Q: The target is PRTRC system protein C from Chloroflexota, possibly just one domain of it: MTTQEARYTRRVFKYGDKTFPDPGAEYTAEQVLQHLRQFLPELGHAKTEEKTLDDGTLEITFSKQVTRKGSL

The starting binder is a nanobody, numbered sequentially along its chain rather than by an antibody scheme: QVQLQESGGGLVQAGGSLRLSCAASGRTSSILIVGWFRKAPGKEREFVAAIDLRDGSTYYADSVKGRFAFSRDNAKNTVYLQMNSLKPEDTAVYYCVAFAFIESSSGSPKPTLYWGQGTQVTVSS

Predicted starting complex, target first:
């Protein structure tokens, strides 16, 4: 396989309604989160969830830790 | 490819107010988040506040919550930090920081931080 990105899984990064571009394979999801948490302090203890979409895209969702009791 | 120019620092009495400005130039459409950090002598640099330029969400450190507030002028690519009820503990060099994903013509947009040169805020008792 000689095409560029042949081994590179396309990723999208999400937090709530916000989306962020994939900065490339050298950035792990944790590194993306660490950049974001500098400016979004609610992500200090964020969870990372991964989901593979039908087209092979890896959807990475950051969510803040749930501290509420019950539904709102 | 993004330049930030802070202004509005100075000397103010405790309880007073200042408004910091951060004017962005260059590839400003690539900026997603603008924030302020501060560095006081003998202390580590600390997060103060940030605004997400896409939806206007604001974030504040607990130490400034209720006293500091963002506003912005999109036509001028400028954000403002209104600092009220200033305390001597707020004395620091304040840095504007932009978090951008800089697109190249052929590559993935890269997360990039751009820092201003800082503006001194001094709060006297």
């Amino acid at each position: 396989m000689t095409t560029q990105e042949a081994r590179y899984t396309r990723r999208v990064f999400k937090y709530g309604d916000k989306t962020f571009p994939d900065p490339g394979a050298e950035y792990t999801a944790e590194q993306v989160l660490q950049h974001l948490r500098q400016f979004l302090p609610e992500l200090g203890h964020a969870k990372t969830e991964e989901k593979t979409l039908d087209d092979g895209t890896l959807e990475i969702t950051f969510s803040k830790q749930v501290t509420r009791k019950g539904s709102l | 490819q993004v330049q930030l120019q802070e202004s509005g620092g100075g000397l103010v009495q405790a309880g007073g107010s200042l408004r910091l400005s951060c004017a962005a130039s260059g590839r400003t459409s690539s900026i997603l988040i603008v924030g302020w950090f501060r560095k006081a002598p003998g202390k580590e640099r600390e997060f103060v506040a940030a605004i997400d330029l896409r939806d206007g969400s604001t974030y504040y450190a607990d130490s400034v919550k209720g006293r500091f507030a963002f506003s912005r002028d999109n036509a001028k690519n400028t954000v403002y930090l209104q600092m009220n009820s200033l305390k001597p503990e707020d004395t620091a060099v304040y840095y504007c920081v932009a978090f951008a994903f800089i697109e190249s013509s052929s590559g993935s947009p890269k997360p990039t931080l751009y820092w201003g040169q800082g503006t001194q805020v001094t709060v006297s008792s």

Where is the site?

A: It spans the target's strand residues Tyr15 and Lys18 to Phe20, loop residues from Pro21 to Tyr27, helical His35, Leu36, Gln38 and Phe39, and the loop from Leu40 to Glu42. All structures and outcomes here are computed predictions, untested by experiment. The starting nanobody has no reliable docking position.

Q: Which direction does affinity move with the binder replacements Ser57Asp/Ser108Pro?

A: Upward, in the prediction, and a defined complex appears. Asp57 in CDR2 forms a salt bridge with target Lys18, while Pro108 in CDR3 rests on target Pro23. Charge pairing and a stiffer loop could both contribute. This mutant becomes the running best.

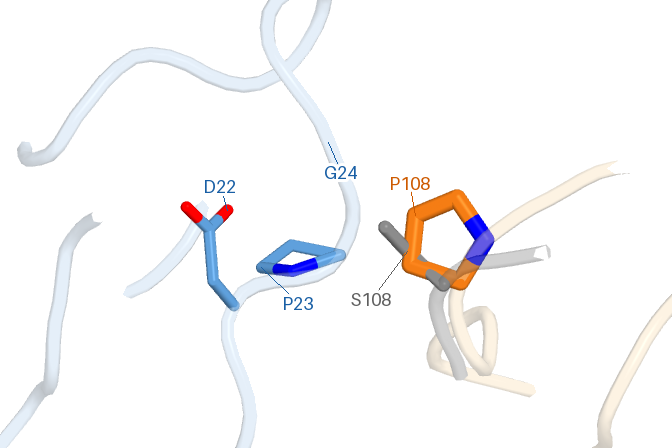
Ser108Pro beside target Asp22, Pro23 and Gly24, with the old side chain gray, the new one orange and target residues blue. Here and below, any dashes link polar atoms that lie close in one sampled model; the description keeps to bonds found in a majority of the models.

Q: Does Phe101Asp/Pro108Thr make the binder stickier?

A: No, it is predicted to be far less sticky. These CDR3 residues lie against target Pro21 and Pro23, respectively, and the mutant has no dependable pose. Polar side chains probably suit those nonpolar rings poorly, though either replacement could be responsible.

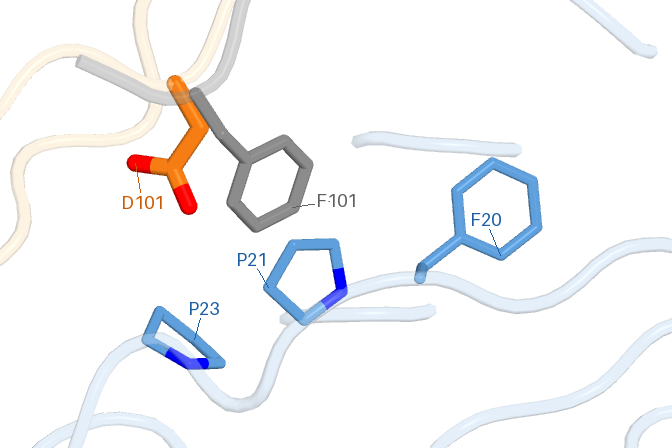
Phe101Asp laid onto the earlier pose, near target Phe20, Pro21 and Pro23.

Q: Would Leu32Val/Pro109Met help or hurt the interaction?

A: Hurt, according to the model, which can no longer place the binder with confidence. In the running best, CDR1's Leu32 contacts target Phe20, and CDR3's Pro109 only grazes target Asp22 and Pro23. Valine may be too short, or methionine may loosen the loop.

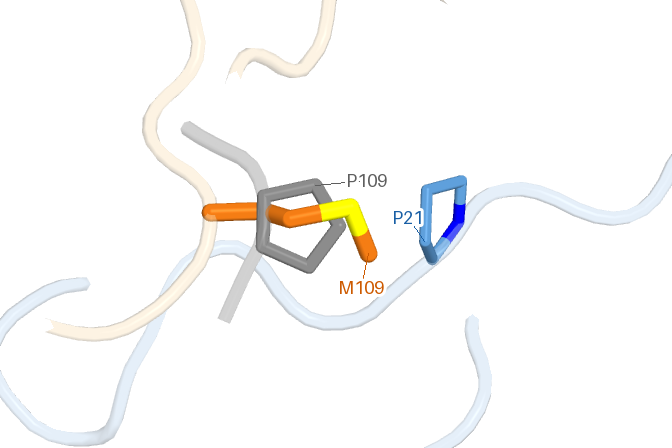
Pro109Met near target Pro21.

Q: True or false: relative to the running best, Asp55Asn would favor binding.

A: False; it is predicted to disfavor binding strongly. Asp55 in CDR2 makes a salt bridge with target Lys18, and with asparagine the pose becomes uncertain. Since this lone replacement keeps the shape but removes the charge, the charge seems to be what matters.

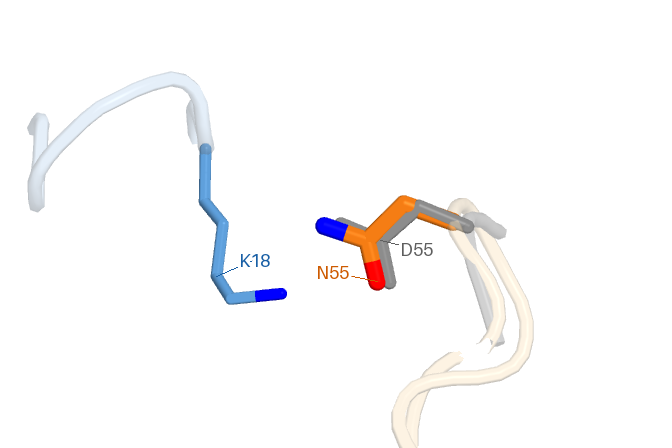
Asp55Asn laid onto the earlier pose, beside target Lys18.

Q: Is the Gly35Glu/Phe101Met mutant going to bind worse?

A: Yes, worse in the prediction, with no settled pose. The binder's Gly35, in CDR1, just brushes target Phe39, so glutamate might crowd that ring with a charge. Methionine also gives up the flat face that Phe101 presents to target Pro21. The two effects cannot be separated.

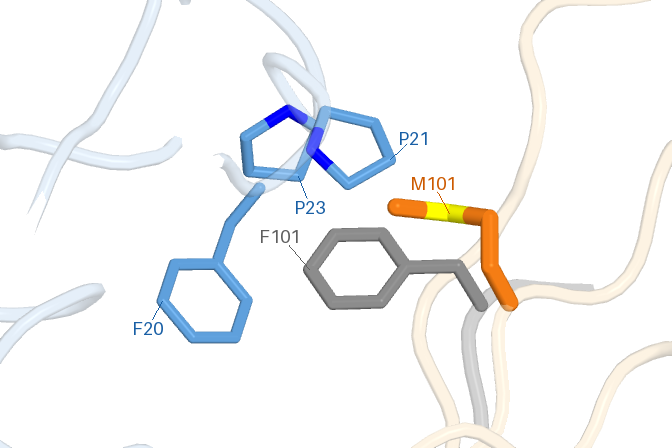
Phe101Met laid onto the earlier pose, near target Phe20, Pro21 and Pro23.

Q: Is binding diminished in the Leu32Tyr/Glu103Arg mutant?

A: No; predicted binding is enhanced. Where Leu32 reaches only target Phe20, Tyr32 covers Pro21 too, and the binder's Phe101 gains contact with Phe20. CDR3 position 103 makes no consistent target contact with either side chain. The broader aromatic surface is a plausible cause, although the charge reversal may contribute. Both replacements join the running best.

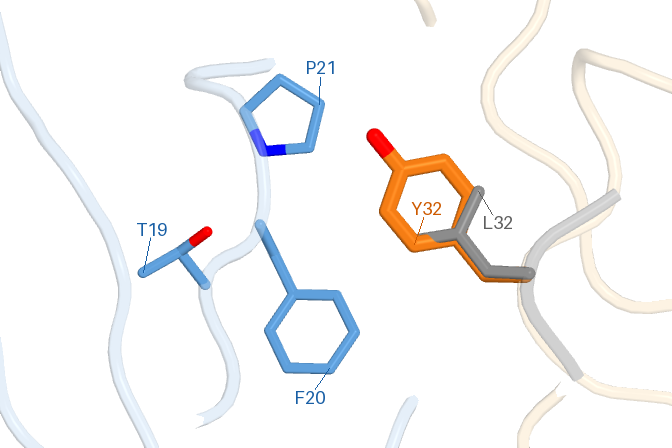
Leu32Tyr beside target Thr19, Phe20 and Pro21.

Q: Which way does affinity move with Ile33Leu/Asp55Gly?

A: Sharply downward, the model says, and the docking becomes unreliable. Ile33 in CDR1 sits against target Phe39, and leucine keeps its hydrophobic character. Glycine removes Asp55's salt bridge to target Lys18, making it the likelier cause, given the result with asparagine.

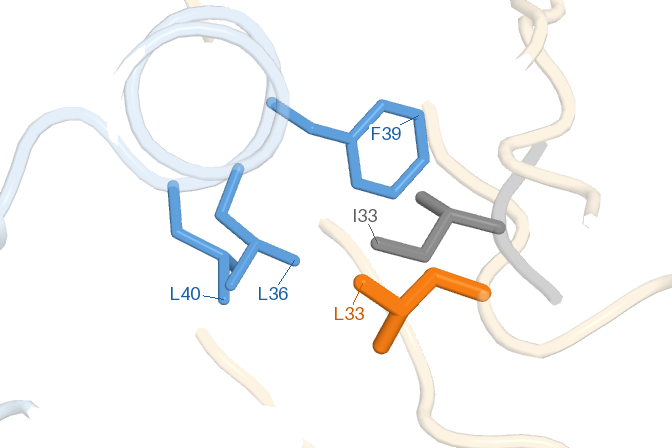
Ile33Leu near target Leu36, Phe39 and Leu40.

Q: Does Ala50Val/Pro111Ile make the binder stickier?

A: No, much less sticky by prediction, with no trustworthy pose. CDR2's Ala50 touches target Phe39, while CDR3's Pro111 nestles among target Pro23, Tyr27 and His35. Both replacements add branched bulk, and this pair alone cannot show which is poorly accommodated.

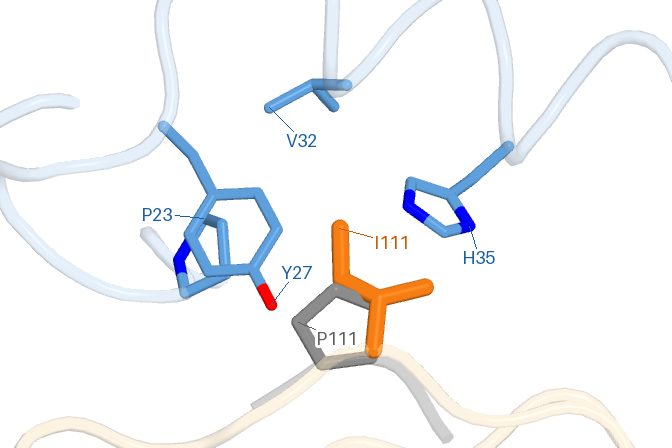
Pro111Ile among target Pro23, Tyr27, Val32 and His35.

Q: Would Phe99Leu help or hurt?

A: It is predicted to help. Phe99 in CDR3 contacts target His35, Leu36 and Phe39, whereas leucine keeps only His35 and Phe39. The binder's Tyr59 also loses a hydrogen bond to target Lys18. These losses do not explain the gain; perhaps a smaller side chain fits the helix more comfortably. Leu99 is carried forward.

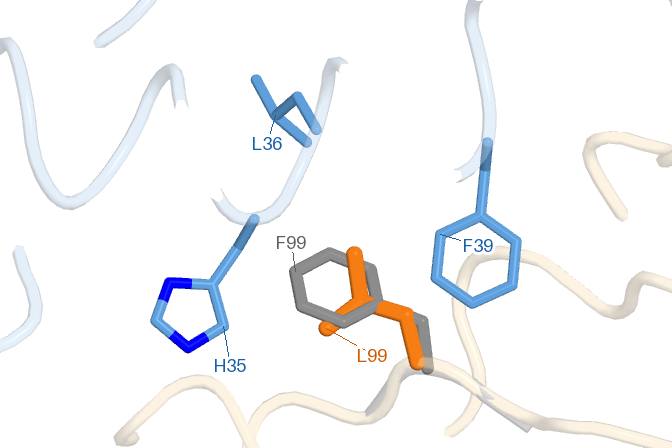
Phe99Leu against target His35, Leu36 and Phe39.

Q: True or false: relative to the running best, Tyr59Ser/Lys110Arg would favor binding.

A: False; the model has it heavily disfavoring binding. Tyr59 in CDR2 lies across target Leu40 and Glu42, while serine merely skims them and Phe39. In CDR3, Arg110 preserves Lys110's salt bridge to target Glu26 and its contact with Tyr27. That points to lost packing at position 59, without proving it.

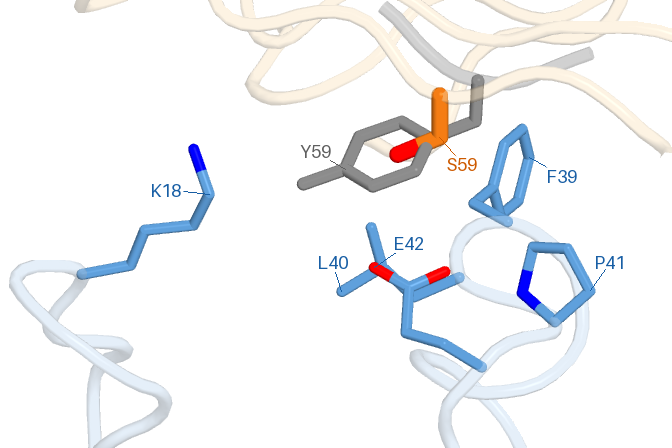
Tyr59Ser near target Lys18, Phe39, Leu40 and Glu42.

Q: Is the Ile33Arg/Pro109Gly mutant going to bind worse?

A: Yes, far worse in the prediction, and its placement is uncertain. In the running best, Ile33 now touches target Phe39 and Leu40, and Pro109 rests on target Pro21. Arginine would bring charge into a greasy patch, while glycine would remove a ring and add flexibility. Either could be costly.

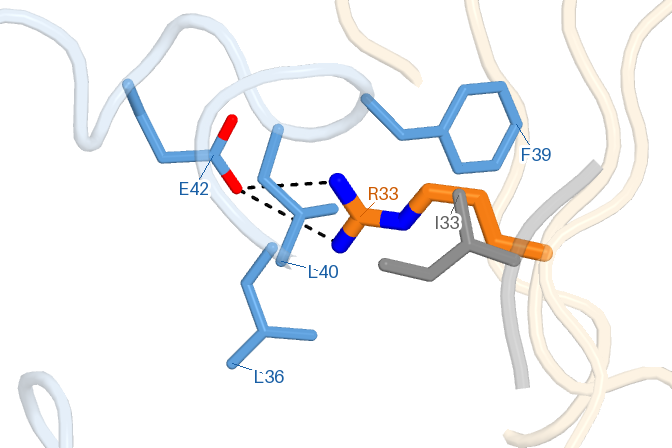
Ile33Arg near target Leu36, Phe39, Leu40 and Glu42.

Q: Is binding diminished in the Pro111Asp mutant?

A: Yes, predicted binding is greatly diminished, and no convincing pose remains. Pro111 fits against the rings of target Pro23, Tyr27 and His35. Aspartate probably pays a penalty for shedding water in that largely nonpolar niche.

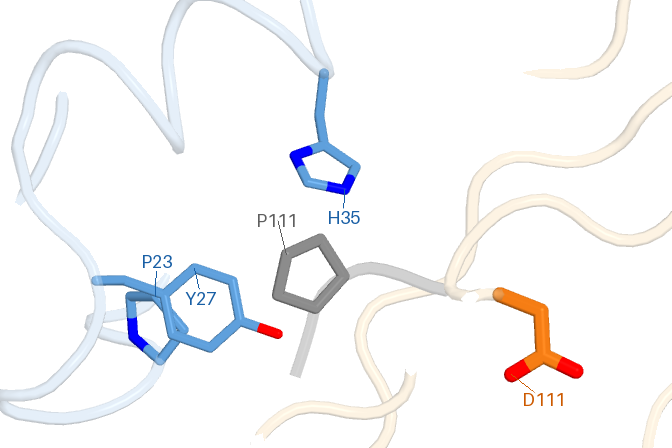
Pro111Asp laid onto the earlier pose, among target Pro23, Tyr27 and His35.

Q: Which direction does affinity move with Ile33Leu/Tyr59Arg?

A: Upward, as modelled. Leu33 retains isoleucine's contacts with target Phe39 and Leu40. Arg59 touches target Leu40 as tyrosine does and adds a salt bridge with Glu42. That bridge may outweigh Arg59's closeness to the positive target Lys18 and the lost contact between the binder's framework Phe37 and target Phe39. Neither replacement is isolated, and both enter the running best.

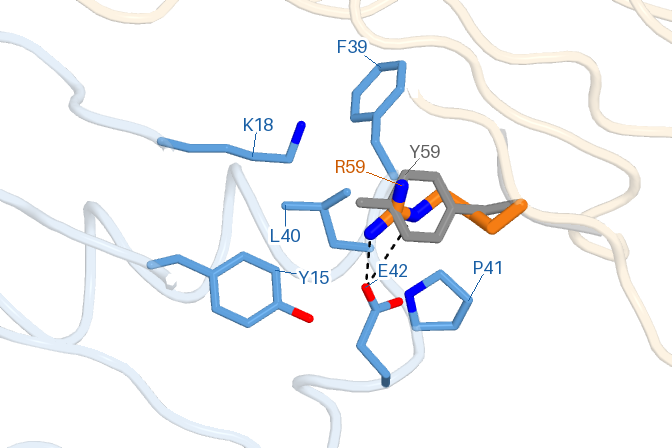
Tyr59Arg near target Lys18, Leu40, Pro41 and Glu42.

Q: Does Leu33Phe make the binder stickier?

A: Yes, stickier by prediction. Phenylalanine keeps leucine's contacts with target Phe39 and Leu40 and also reaches Phe20, apparently linking the strand and helix parts of the hydrophobic patch. The binder's Phe37 gains contact with target Gln38, and Arg59 settles against target Pro41 and Glu42. Phe33 is kept.

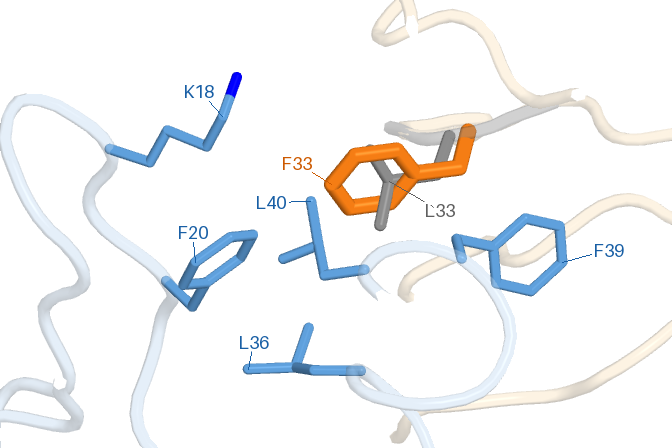
Leu33Phe among target Phe20, Leu36, Phe39 and Leu40.

Q: Would Pro111Ile on its own help or hurt?

A: Neither, really; predicted binding is about the same. Isoleucine keeps proline's contacts with target Pro23, Tyr27 and His35, adding target Val32 and a backbone hydrogen bond to Tyr27. The binder's Pro109 picks up target Asp22, but Lys110 loses Tyr27. This tolerance casts suspicion on Ala50Val in the earlier pair, though the surrounding binder has since changed. The running best retains Pro111.

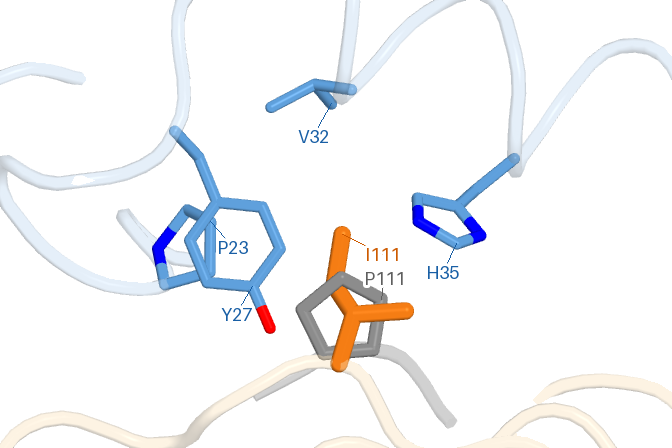
Pro111Ile beside target Pro23, Tyr27, Val32 and His35.

Q: True or false: relative to the running best, Phe33Glu/Ala50Thr would favor binding.

A: False; binding is predicted to suffer badly, and the pose is no longer credible. Glutamate puts a charge where Phe33 meets target Phe20, Phe39 and Leu40. Threonine adds a polar branch where Ala50 meets Phe39. Both seem ill suited to this hydrophobic surface.

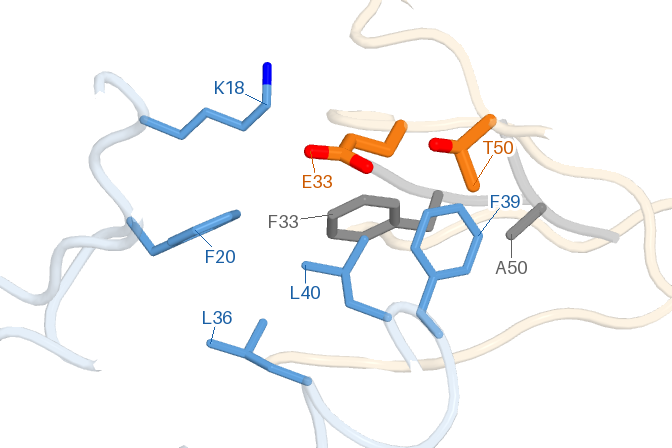
Phe33Glu/Ala50Thr near target Phe20, Phe39 and Leu40.

Q: Is the Ala50Trp/Leu99Trp mutant going to bind worse?

A: Yes, far worse in the model, although it still docks. Trp50 extends beyond alanine's contact with target Phe39 to Lys18 and Leu40. Trp99 keeps Phe39 but trades target His35 for Phe20 and Leu36.

Neighboring binder residues adjust. Phe33 reaches target Lys18, Phe37 moves from target Gln38 to Phe39, and Lys110 hydrogen-bonds to the backbone of target Pro23. Framework Phe47 loses target Phe39, and Arg59 loses target Pro41. The bulky rings may distort the fit despite their added contacts, so the running best stands.

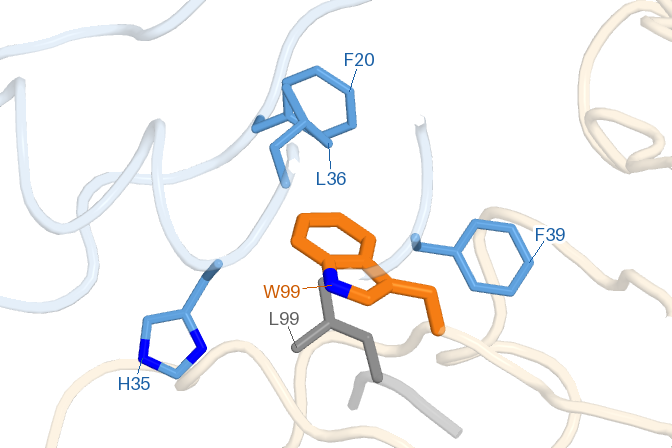
Leu99Trp near target Phe20, His35, Leu36 and Phe39.

Q: Which design is best overall?

A: The one carrying Leu32Tyr/Ile33Phe/Ser57Asp/Tyr59Arg/Phe99Leu/Glu103Arg/Ser108Pro. It has a confidently modelled interface and is predicted to bind far better than the start.

Its sequence is: QVQLQESGGGLVQAGGSLRLSCAASGRTSSIYFVGWFRKAPGKEREFVAAIDLRDGDTRYADSVKGRFAFSRDNAKNTVYLQMNSLKPEDTAVYYCVALAFIRSSSGPPKPTLYWGQGTQVTVSS

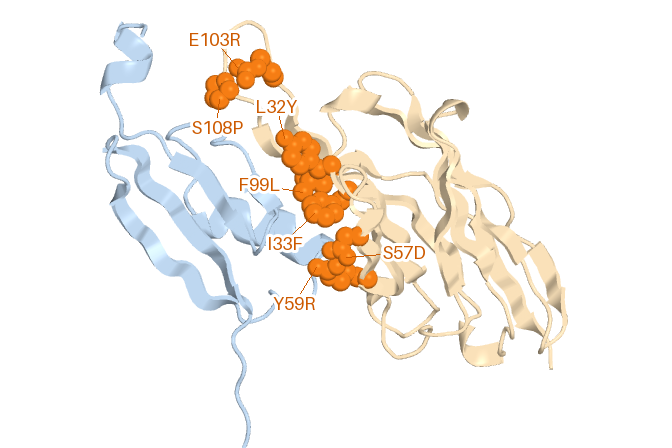
The final complex, with the target pale blue, the binder pale orange and side chains that differ from the start as orange spheres.

Q: What does this target want from a binder?

A: The predictions favor a fitted hydrophobic center. Aromatic binder residues at 32, 33 and 101 cover target Phe20, with Phe33 also reaching Phe39 and Leu40. Target Phe39 is further surrounded by the binder's Phe47, Ala50, Val97, Leu99 and Leu113. Leucine is preferred to phenylalanine at 99, and every mutant enlarging Ala50 fares poorly, though each carries another replacement.

Along the target's proline-rich loop, the favored design uses prolines at 108, 109 and 111, with isoleucine also acceptable at 111.

Around that center, the predictions favor complementary charges. The binder's Asp52, Asp55 and Asp57 gather around target Lys18, while Arg54 hydrogen-bonds to the backbone of target Thr19. Arg59 pairs with target Glu42, and Lys110 with target Glu26.

They argue most directly against neutralizing Asp55 or putting aspartate at 111. Paired replacements also warn against charge at 33, a short side chain at 59, and oversized rings at 50 and 99.